# Fitting a helical minibinder to a DUF4085 protein

The target is a DUF4085 family protein from Betaproteobacteria. The site of interest combines a helical stretch near its N-terminus with neighboring loops and strands, presenting a mix of aromatic rings, acidic side chains and exposed backbone. All structures and outcomes here are computed predictions, and none has been tested in the lab.

Target sequence: MKFFTLEWWQSGCEAAPEVFARYDAHLSAIQPQLPPALVEFQSAFTLHDSEVKRVFCDFDRKLLVLELDGWDMNLTHPIYYTLTFSGVSVFEQQFPKEREFEAELGDLGYWEFDISAKGTEVRMLFVSSAEFRVVFTDFAFHHVSTEA

Starting binder, 73 residues long: MSEYERLRKEFKAKAEAAKTVKEVDEAFDEFMEAYFEALEAGIPDKYPHVPLSAAKVIYRVTRRALEIEEARQ

Predicted structure:
């Protein structure tokens, strides 16, 4: 994580307006290079407090699918997200050294997009201190509202 | 300082002072109740989800430390 760091989060999210302003400036600078569906997803949806339910990897197809129990933008109505990453060159998982949390990610707190030499990058930070990093060339999503 | 940030700071102080898992659980329940009451009342904030996310991670880390301490007793 480069913008929404674990240290910043665990210390109480101090100076949040400054952190978001730095990320928003970064995001505006890279947005023309992002896959269109990713821009659409970011503008209409949130991953805050989502729980990852399934991770599906197809190495031969360079495909990663994340299924999440998530929420609408107001964090009031449940939405099931299916995020599909294509042309995947990197799927890195970092877990805390304490093994108690290895089977449970906890809630997704923060995520950030970036550009890398091989395409688009997403970094995800979970309340367990786990981090996912995915480098990919294309993105698609599906969402289904679920009754509360 | 927003009401949500005030509630988060109050929770952090209680979590740091907690001696048992029960104490931090009770403090977090109080925070969650007050937080959602403020949200339902429409108290304004630009980033109301941020103090909530901070309280959740502080709670998780503090609770784990207290669980380990209680298991050694």
């Amino acid at each position: 994580m480069k913008f929404f760091t674990l240290e910043w989060w665990q210390s109480g999210c101090e100076a949040a307006p400054e952190v978001f302003a730095r990320y928003d400036a970064h995001l505006s600078a890279i947005q023309p290079q992002l896959p269109p569906a990713l821009v659409e997803f970011q503008s209409a949806f949130t991953l805050h407090d989502s729980e990852v339910k399934r991770v599906f990897c197809d190495f031969d197809r360079k495909l990663l699918v994340l299924e999440l129990d998530g929420w609408d933008m107001n964090l009031t109505h449940p939405i099931y997200y299916t995020l599909t990453f294509s042309g995947v060159s990197v799927f890195e998982q970092q877990f805390p050294k304490e093994r108690e949390f290895e089977a449970e990610l906890g809630d997704l707190g923060y995520w950030e997009f970036d550009i890398s030499a091989k395409g688009t990058e997403v970094r995800m930070l979970f309340v367990s201190s786990a981090e996912f990093r995915v480098v990919f060339t294309d993105f698609a999503f599906h969402h289904v509202s679920t009754e509360a | 300082m927003s009401e949500y940030e005030r509630l988060r700071k109050e929770f952090k102080a209680k979590a740091e002072a907690a001696k048992t898992v029960k104490e931090v659980d009770e403090a977090f329940d109080e925070f969650m109740e007050a937080y959602f009451e403020a949200l339902e009342a429409g108290i304004p904030d630009k980033y109301p989800h941020v103090p909530l996310s901070a309280a959740k991670v502080i709670y998780r880390v503090t609770r784990r430390a207290l669980e380990i301490e209680e298991a050694r007793q």

The binder meets the target mainly through helix 3, with additional contacts from helix 1 and a loop. Each round applies one or more mutations to the best design so far and is compared with that design. Mutations always refer to the binder.

## Helix 3 and its neighbor, helix 1

What happens when R8M/R60Y/V61Y puts a methionine in helix 1 and two tyrosines in helix 3? Predicted affinity increases, and all three mutations carry forward. M8 still rests on target G12 but gives up arginine's salt bridge to target E14, while binder E5 no longer sits near that like charge. Y60 preserves the packing on target V127 and S128 and adds a hydrogen bond to E104.

Where V61 only grazed target Q10, Y61 packs against it and hydrogen bonds to the target backbone at V127, S128 and S129. Tyrosine's reach and hydroxyl seem well suited here, though the gain belongs to the three mutations together.

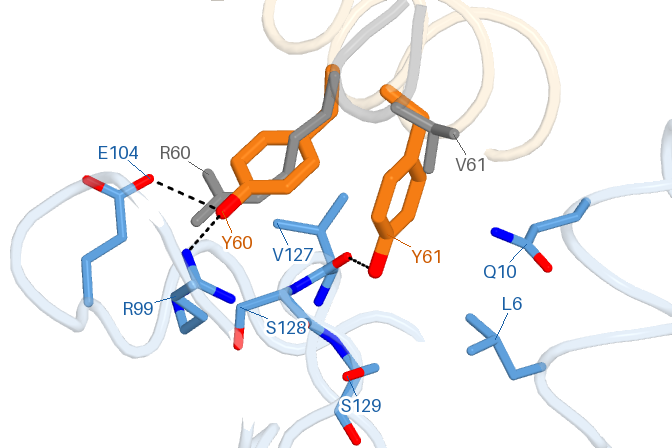
R60Y and V61Y near target Q10, E104 and V127 to S129, with old side chains in gray, new ones in orange and target residues in blue. These views use one predicted model apiece and draw its polar contacts as dashes; the text goes by what most predictions agree on, which may be fewer bonds.

How does helix 3 respond to A54K/R64H? The pair is predicted to destabilize the complex severely, leaving no reliable binding pose. A54 had nestled against target G12 and C13, and R64 against target F101. A long lysine may not fit where a methyl group sat, but the histidine could also contribute.

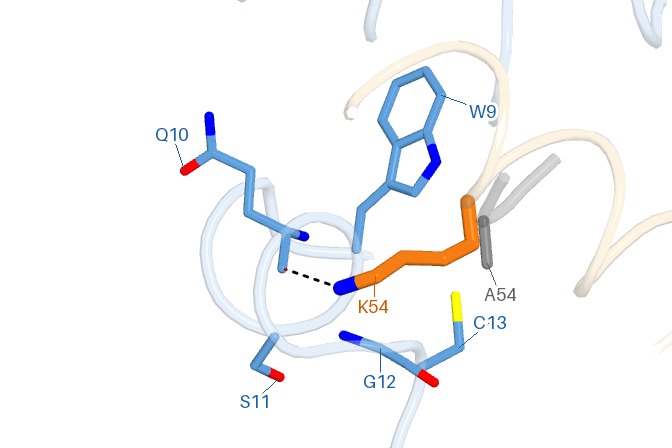
A54K beside target residues W9 through C13.

What does K56A do on its own? Predicted affinity falls sharply, and the binder can no longer be placed with confidence. From the middle of helix 3, K56 packed against target D49 and formed a salt bridge with it. Alanine has neither the reach nor the charge, which suggests that this pairing anchors the helix.

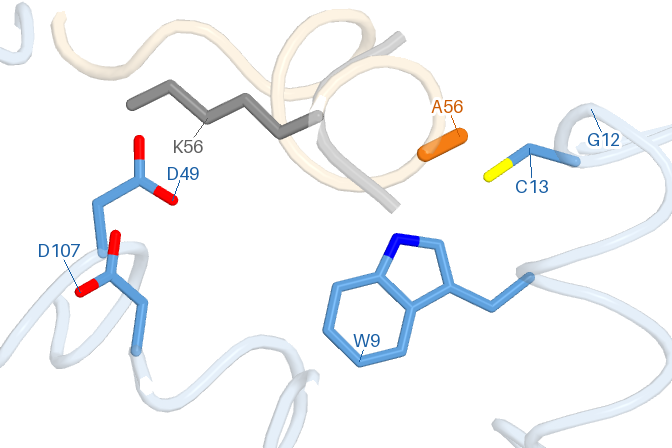
K56A overlaid on the earlier pose, near target W9, D49 and D107.

What about the acidic substitutions L52E/E67D in helix 3? Their predicted effect is strongly negative, with no dependable pose. L52 had brushed target D49 and L75, while E67 lay against target F101. A new carboxylate near the target's D49 could be repelled, although shortening residue 67 may matter too.

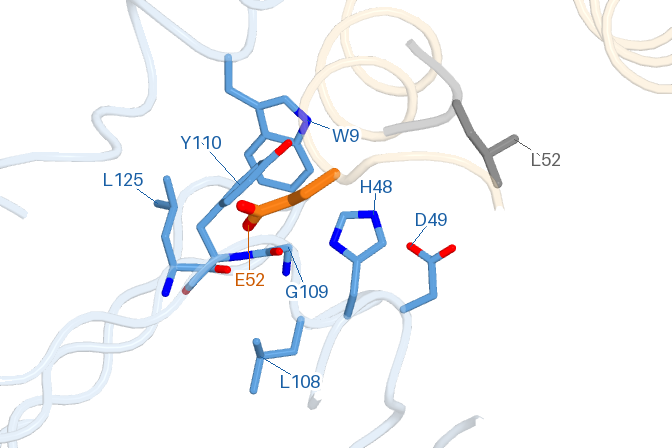
L52E superimposed on the earlier pose, with target H48, D49 and Y110 nearby.

Is there room for A54F/V57E at the center of helix 3? Predicted affinity drops steeply, and the placement becomes uncertain. Phenylalanine brings a ring to the spot where alanine met target G12 and C13. Glutamate puts a charge where valine packed against target W9, Q10 and V127. Crowding, charge burial or both could be responsible.

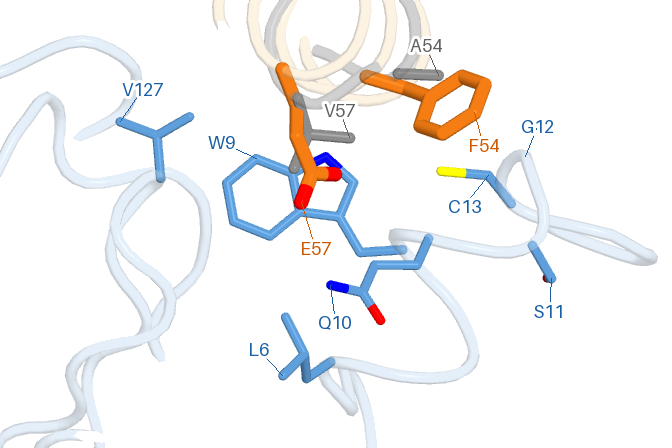
A54F and V57E among target W9, Q10, G12, C13 and V127.

How does the smaller step A54V fare alone? It too is predicted to destabilize the complex greatly, and no convincing pose emerges. Valine adds just two methyl groups, so the fit against target G12 and C13 appears very tight. Its branching close to the backbone also suits helices less well than alanine does.

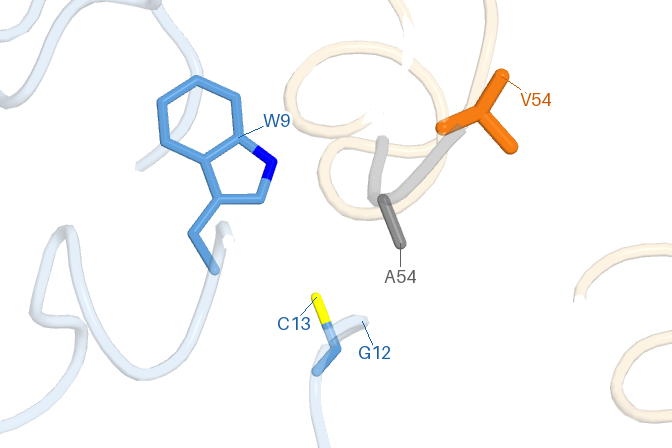
A54V placed on the earlier pose beside target W9, G12 and C13.

What follows from V50R/K56Y, both in helix 3? The predicted effect is negative, and the binder adopts a different pose. V50 had packed against target C13 and F20, whereas R50 touches target G12. Y56 loses lysine's salt bridge to target D49 and lies against target A16, P17 and F20. These new contacts apparently do not make up for the original arrangement.

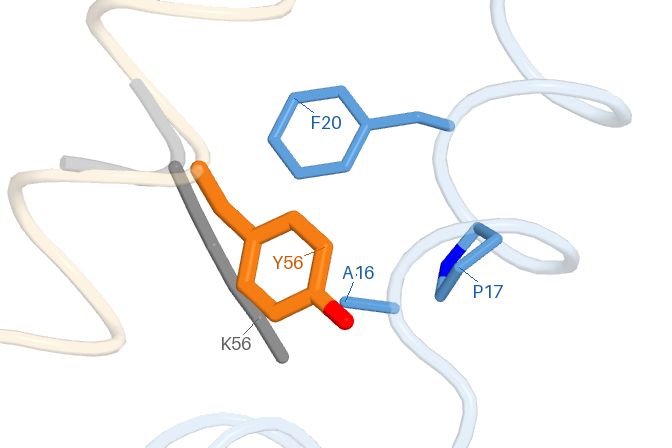
K56Y near target A16, P17 and F20, with the old binder overlaid on the new pose.

## Around the rim of the interface

Does I68A, near the end of helix 3, make a difference? Predicted affinity is essentially unchanged, and the mutation is not kept. Isoleucine's packing on target E100 and F101 disappears, as does the contact between binder A54 and target C13. Those contacts seem to contribute little overall.

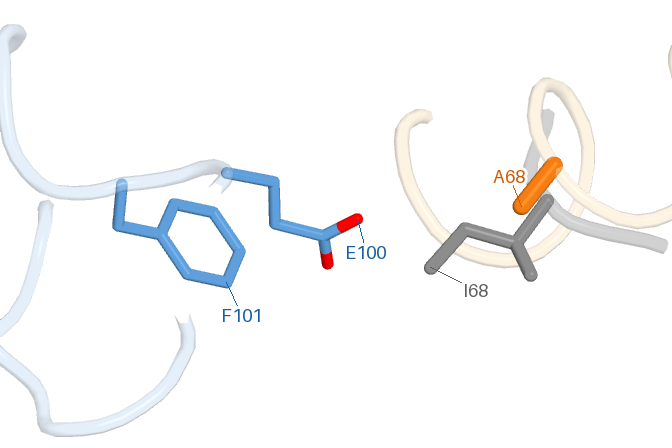
I68A next to target E100 and F101.

And L39M/I68V, which brings in helix 2? The predicted effect is neutral, so the best design so far stands. L39 only skimmed target N74 and T76; M39 settles against N74, and binder F36 gains contact with target T76. Meanwhile, V68 makes no lasting contact, and binder Y61 loses its hydrogen bond to target S129. The gains and losses may simply cancel.

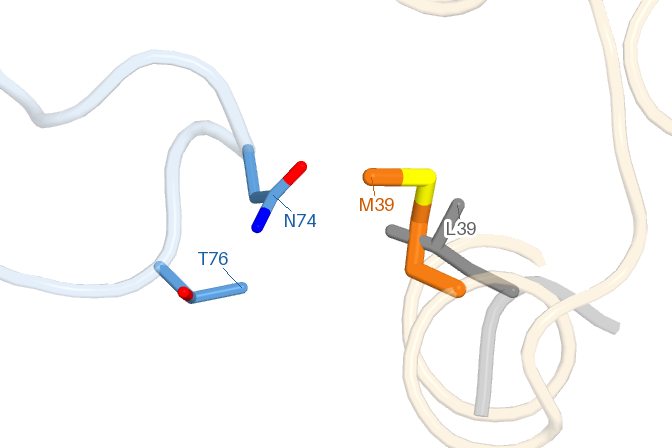
L39M alongside target N74 and T76.

What does K12F do in helix 1? It is predicted to be highly destabilizing, with no trustworthy pose. K12 donated a hydrogen bond to the backbone of target S11, which a phenylalanine side chain cannot do. This polar contact may help position the binder, although the bulky ring could be a problem in itself.

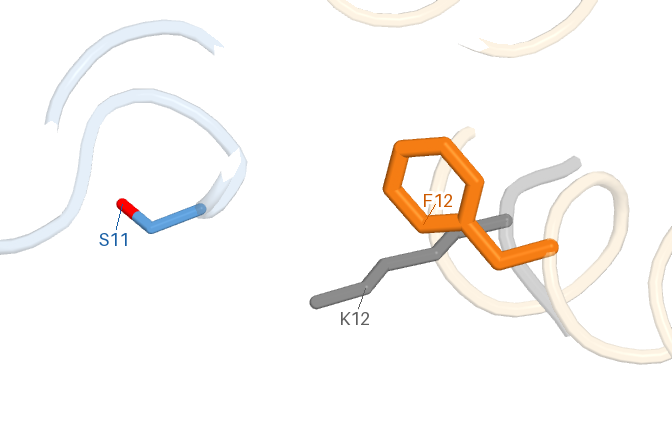
K12F mapped onto the earlier pose near target S11.

## Along the face of helix 3

Can K56R/Y60L stand in for the existing residues? Predicted affinity decreases dramatically, and the pose is no longer well defined. Arginine retains the charge that paired with target D49 but changes its shape and reach. Leucine lacks both the ring that lay on target V127 and S128 and the hydroxyl that bonded to target E104. Either change could account for the loss.

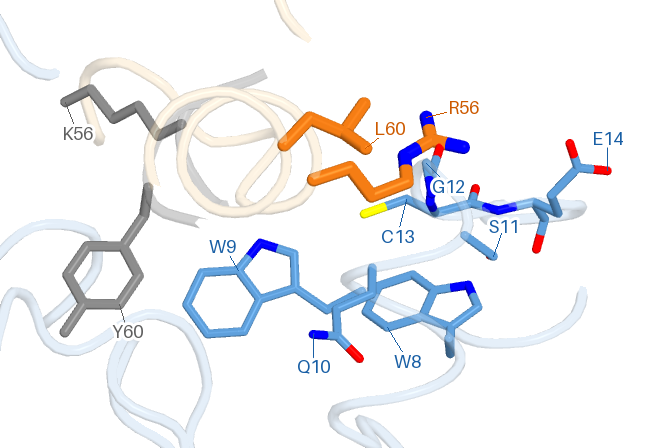
K56R and Y60L overlaid on the earlier pose, with target residues W8 through E14.

What is the effect of S53A/Y61F/I68F? The prediction is strongly negative, with no reliable placement. Two hydroxyls vanish together: that of S53, which bonded to target Y110, and that of Y61, which reached the target backbone from V127 to S129. Their loss is a plausible cause, but the larger residue 68, previously against target E100 and F101, cannot be ruled out.

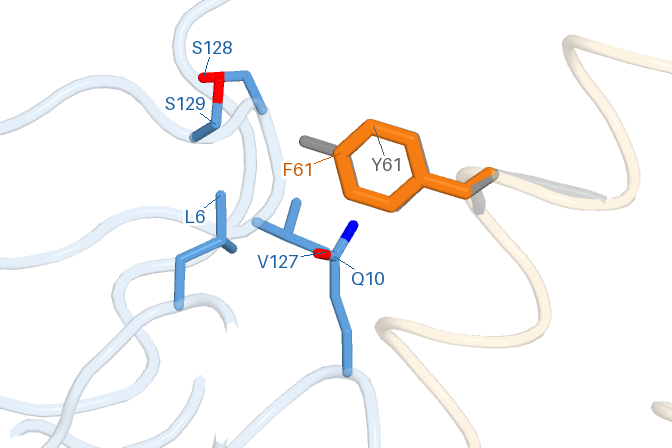
Y61F near target Q10, V127, S128 and S129.

## The start of helix 3 and nearby helix 2

How does P51W change things? It is predicted to stabilize the complex and joins the best design so far. Proline had no consistent contact, while tryptophan reaches target A16. The added nonpolar packing probably outweighs the contact lost between binder R64 and target F101.

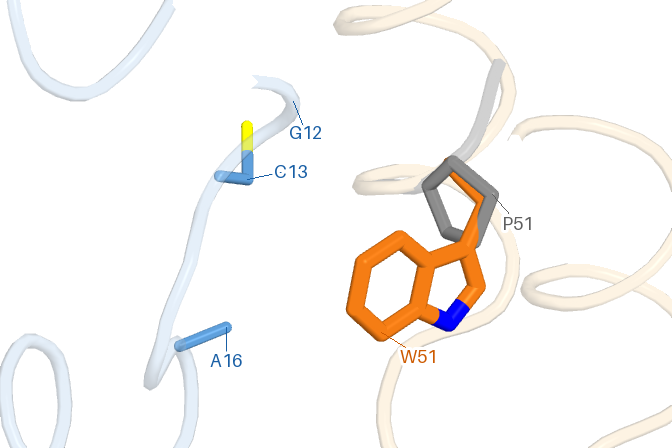
P51W beside target G12, C13 and A16.

What about H49I, two residues earlier? Predicted affinity rises, and the isoleucine is kept. Histidine hydrogen bonded to the backbone of target M73 and touched N74 and L75; isoleucine packs against target H48 and L75. Elsewhere, binder L52 gains packing on target L75 and binder R64 pairs with target E98, while binder Y47 leaves target F20. Nonpolar packing seems to serve position 49 better than the hydrogen bond did.

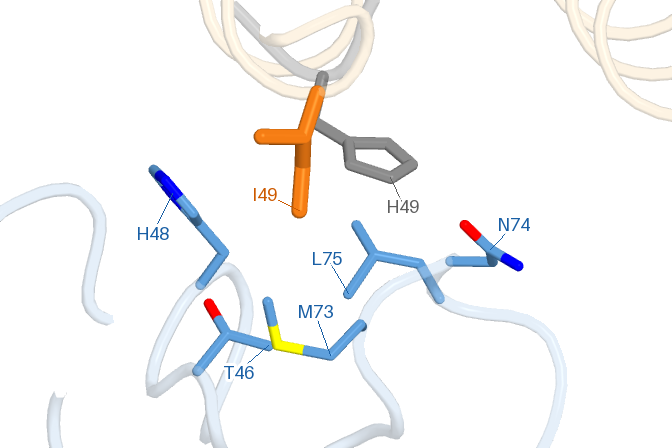
H49I among target H48, M73, N74 and L75.

Does L52R suit this part of the helix? The predicted effect is severely negative, and no clear pose remains. Leucine had been resting against target L75, a poor partner for a charged group. Along with the earlier round containing L52E, this hints that position 52 prefers a nonpolar side chain to either charge.

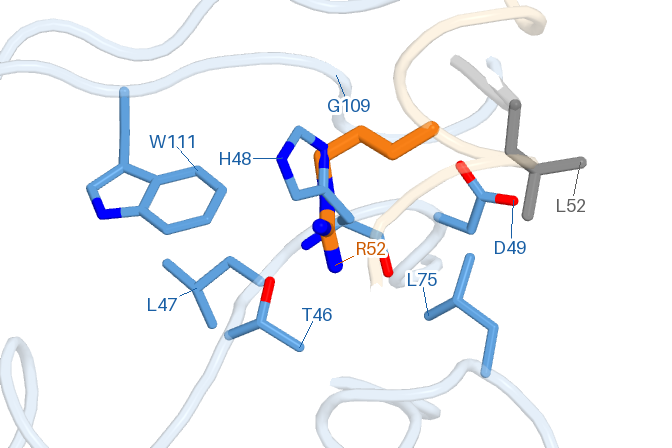
L52R superimposed on the earlier pose near target H48, D49 and L75.

What comes of F36R/P48A, in helix 2 and at the start of helix 3? The pair is predicted to stabilize the complex, and both carry forward. R36 gives up phenylalanine's packing on target T76, and residue 48 has no persistent contact before or after, so direct contacts do not explain the gain.

The binder may instead sit a little differently. Its Y47 now packs against target P17 and F20, and its W51 reaches target C13. In exchange, binder L52 and K56 lose their packing on target L75 and D49, respectively, and binder R64 loses its salt bridge to target E98.

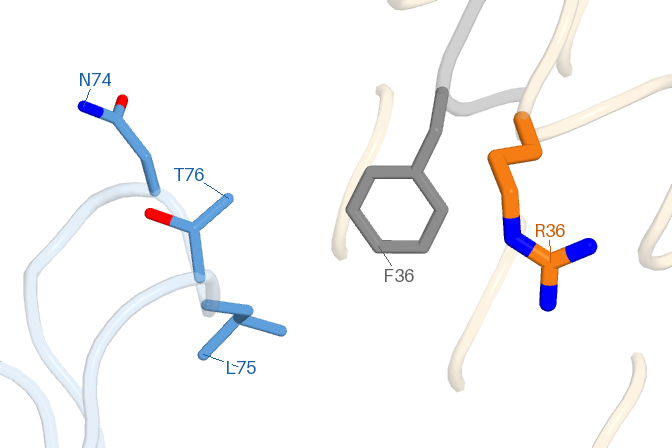
F36R near target N74, L75 and T76.

## Facing the target's G12 loop

How does helix 1 take to M8W? Predicted affinity decreases. Tryptophan touches target G12 as methionine did, and binder K56 regains packing on target D49. However, binder K12 loses its hydrogen bond to target S11, and binder W51 comes away from target C13 and A16. The large ring may nudge the binder out of position.

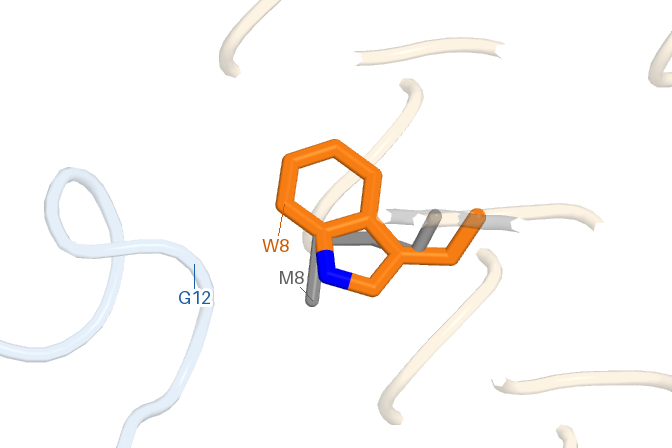
M8W against target G12.

Is M8F any different? Its predicted effect is also negative. Contact with target G12 survives, but binder W51 again loses target C13 and A16. Both results suggest that flexible methionine fits this spot more easily than a rigid ring.

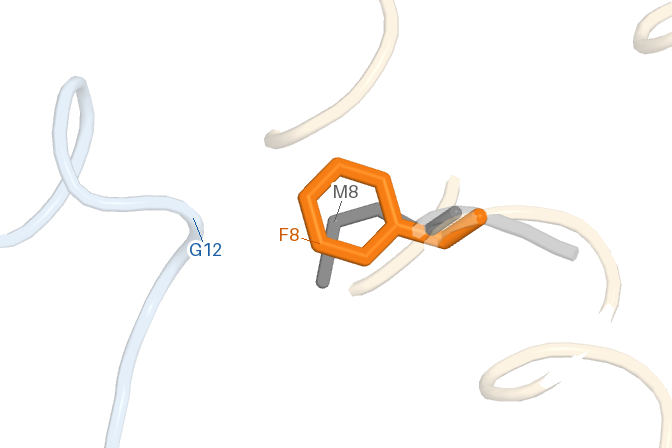
M8F next to target G12.

What does A54L do from the helix 3 side? It is predicted to destabilize the complex substantially. Leucine still packs against target G12 and C13, and binder R36, V50 and S53 gain contacts with target L75, A16 and W9, respectively. Yet binder M8, K12 and W51 lose theirs with target G12, S11 and C13. As with the other replacements for A54, extra bulk probably prevents a close approach to this loop.

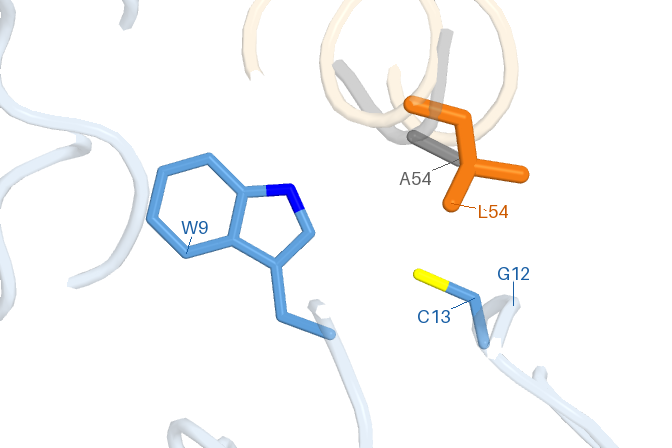
A54L beside target W9, G12 and C13.

## What this target wants from a binder

The best design overall carries R8M/F36R/P48A/H49I/P51W/R60Y/V61Y. Its predicted affinity is far higher than that of the starting design, and its interface is modelled with confidence.

Final sequence: MSEYERLMKEFKAKAEAAKTVKEVDEAFDEFMEAYREALEAGIPDKYAIVWLSAAKVIYYYTRRALEIEEARQ

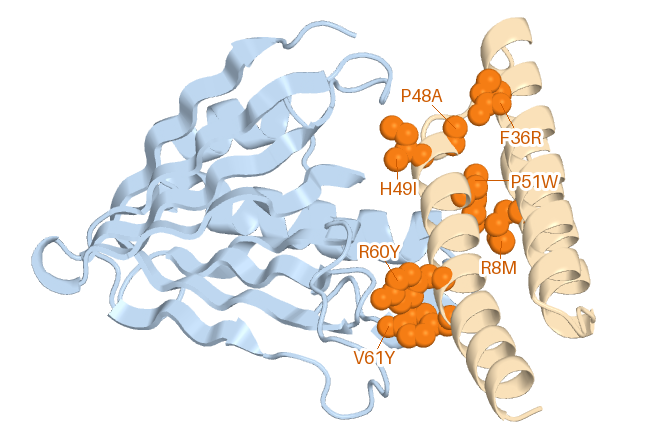
The final complex, with the target in pale blue, the binder in pale orange and side chains that differ from the start as orange spheres.

The predictions favor a helix that lies close against target G12 and C13, with a small alanine at binder position 54. Nonpolar side chains surround it: I49 on target H48 and L75, V50 on target W8, C13 and F20, W51 on target C13 and A16, and V57 on target W9, Q10 and V127. Binder Y47 covers target P17 and F20, while a flexible M8 rests on target G12.

The favored polar contacts run from binder K56 to target D49, from binder K12 to the backbone of target S11, and from binder S53 to target W9 and Y110. Tyrosines at binder positions 60 and 61 fit the target's V127 to S129 stretch, although they and S53 were only changed in combination with other residues. Binder R64 ends up paired with target E104 but changes partners readily, and position 68 tolerates smaller side chains.

On the binder, the predictions argue against enlarging residue 54, putting aromatic rings at 8 or 12, placing a charge at 52 or removing the lysine at 56. They also favor judging each mutation across the whole interface, since a larger side chain can keep its own contacts while its neighbors lose theirs.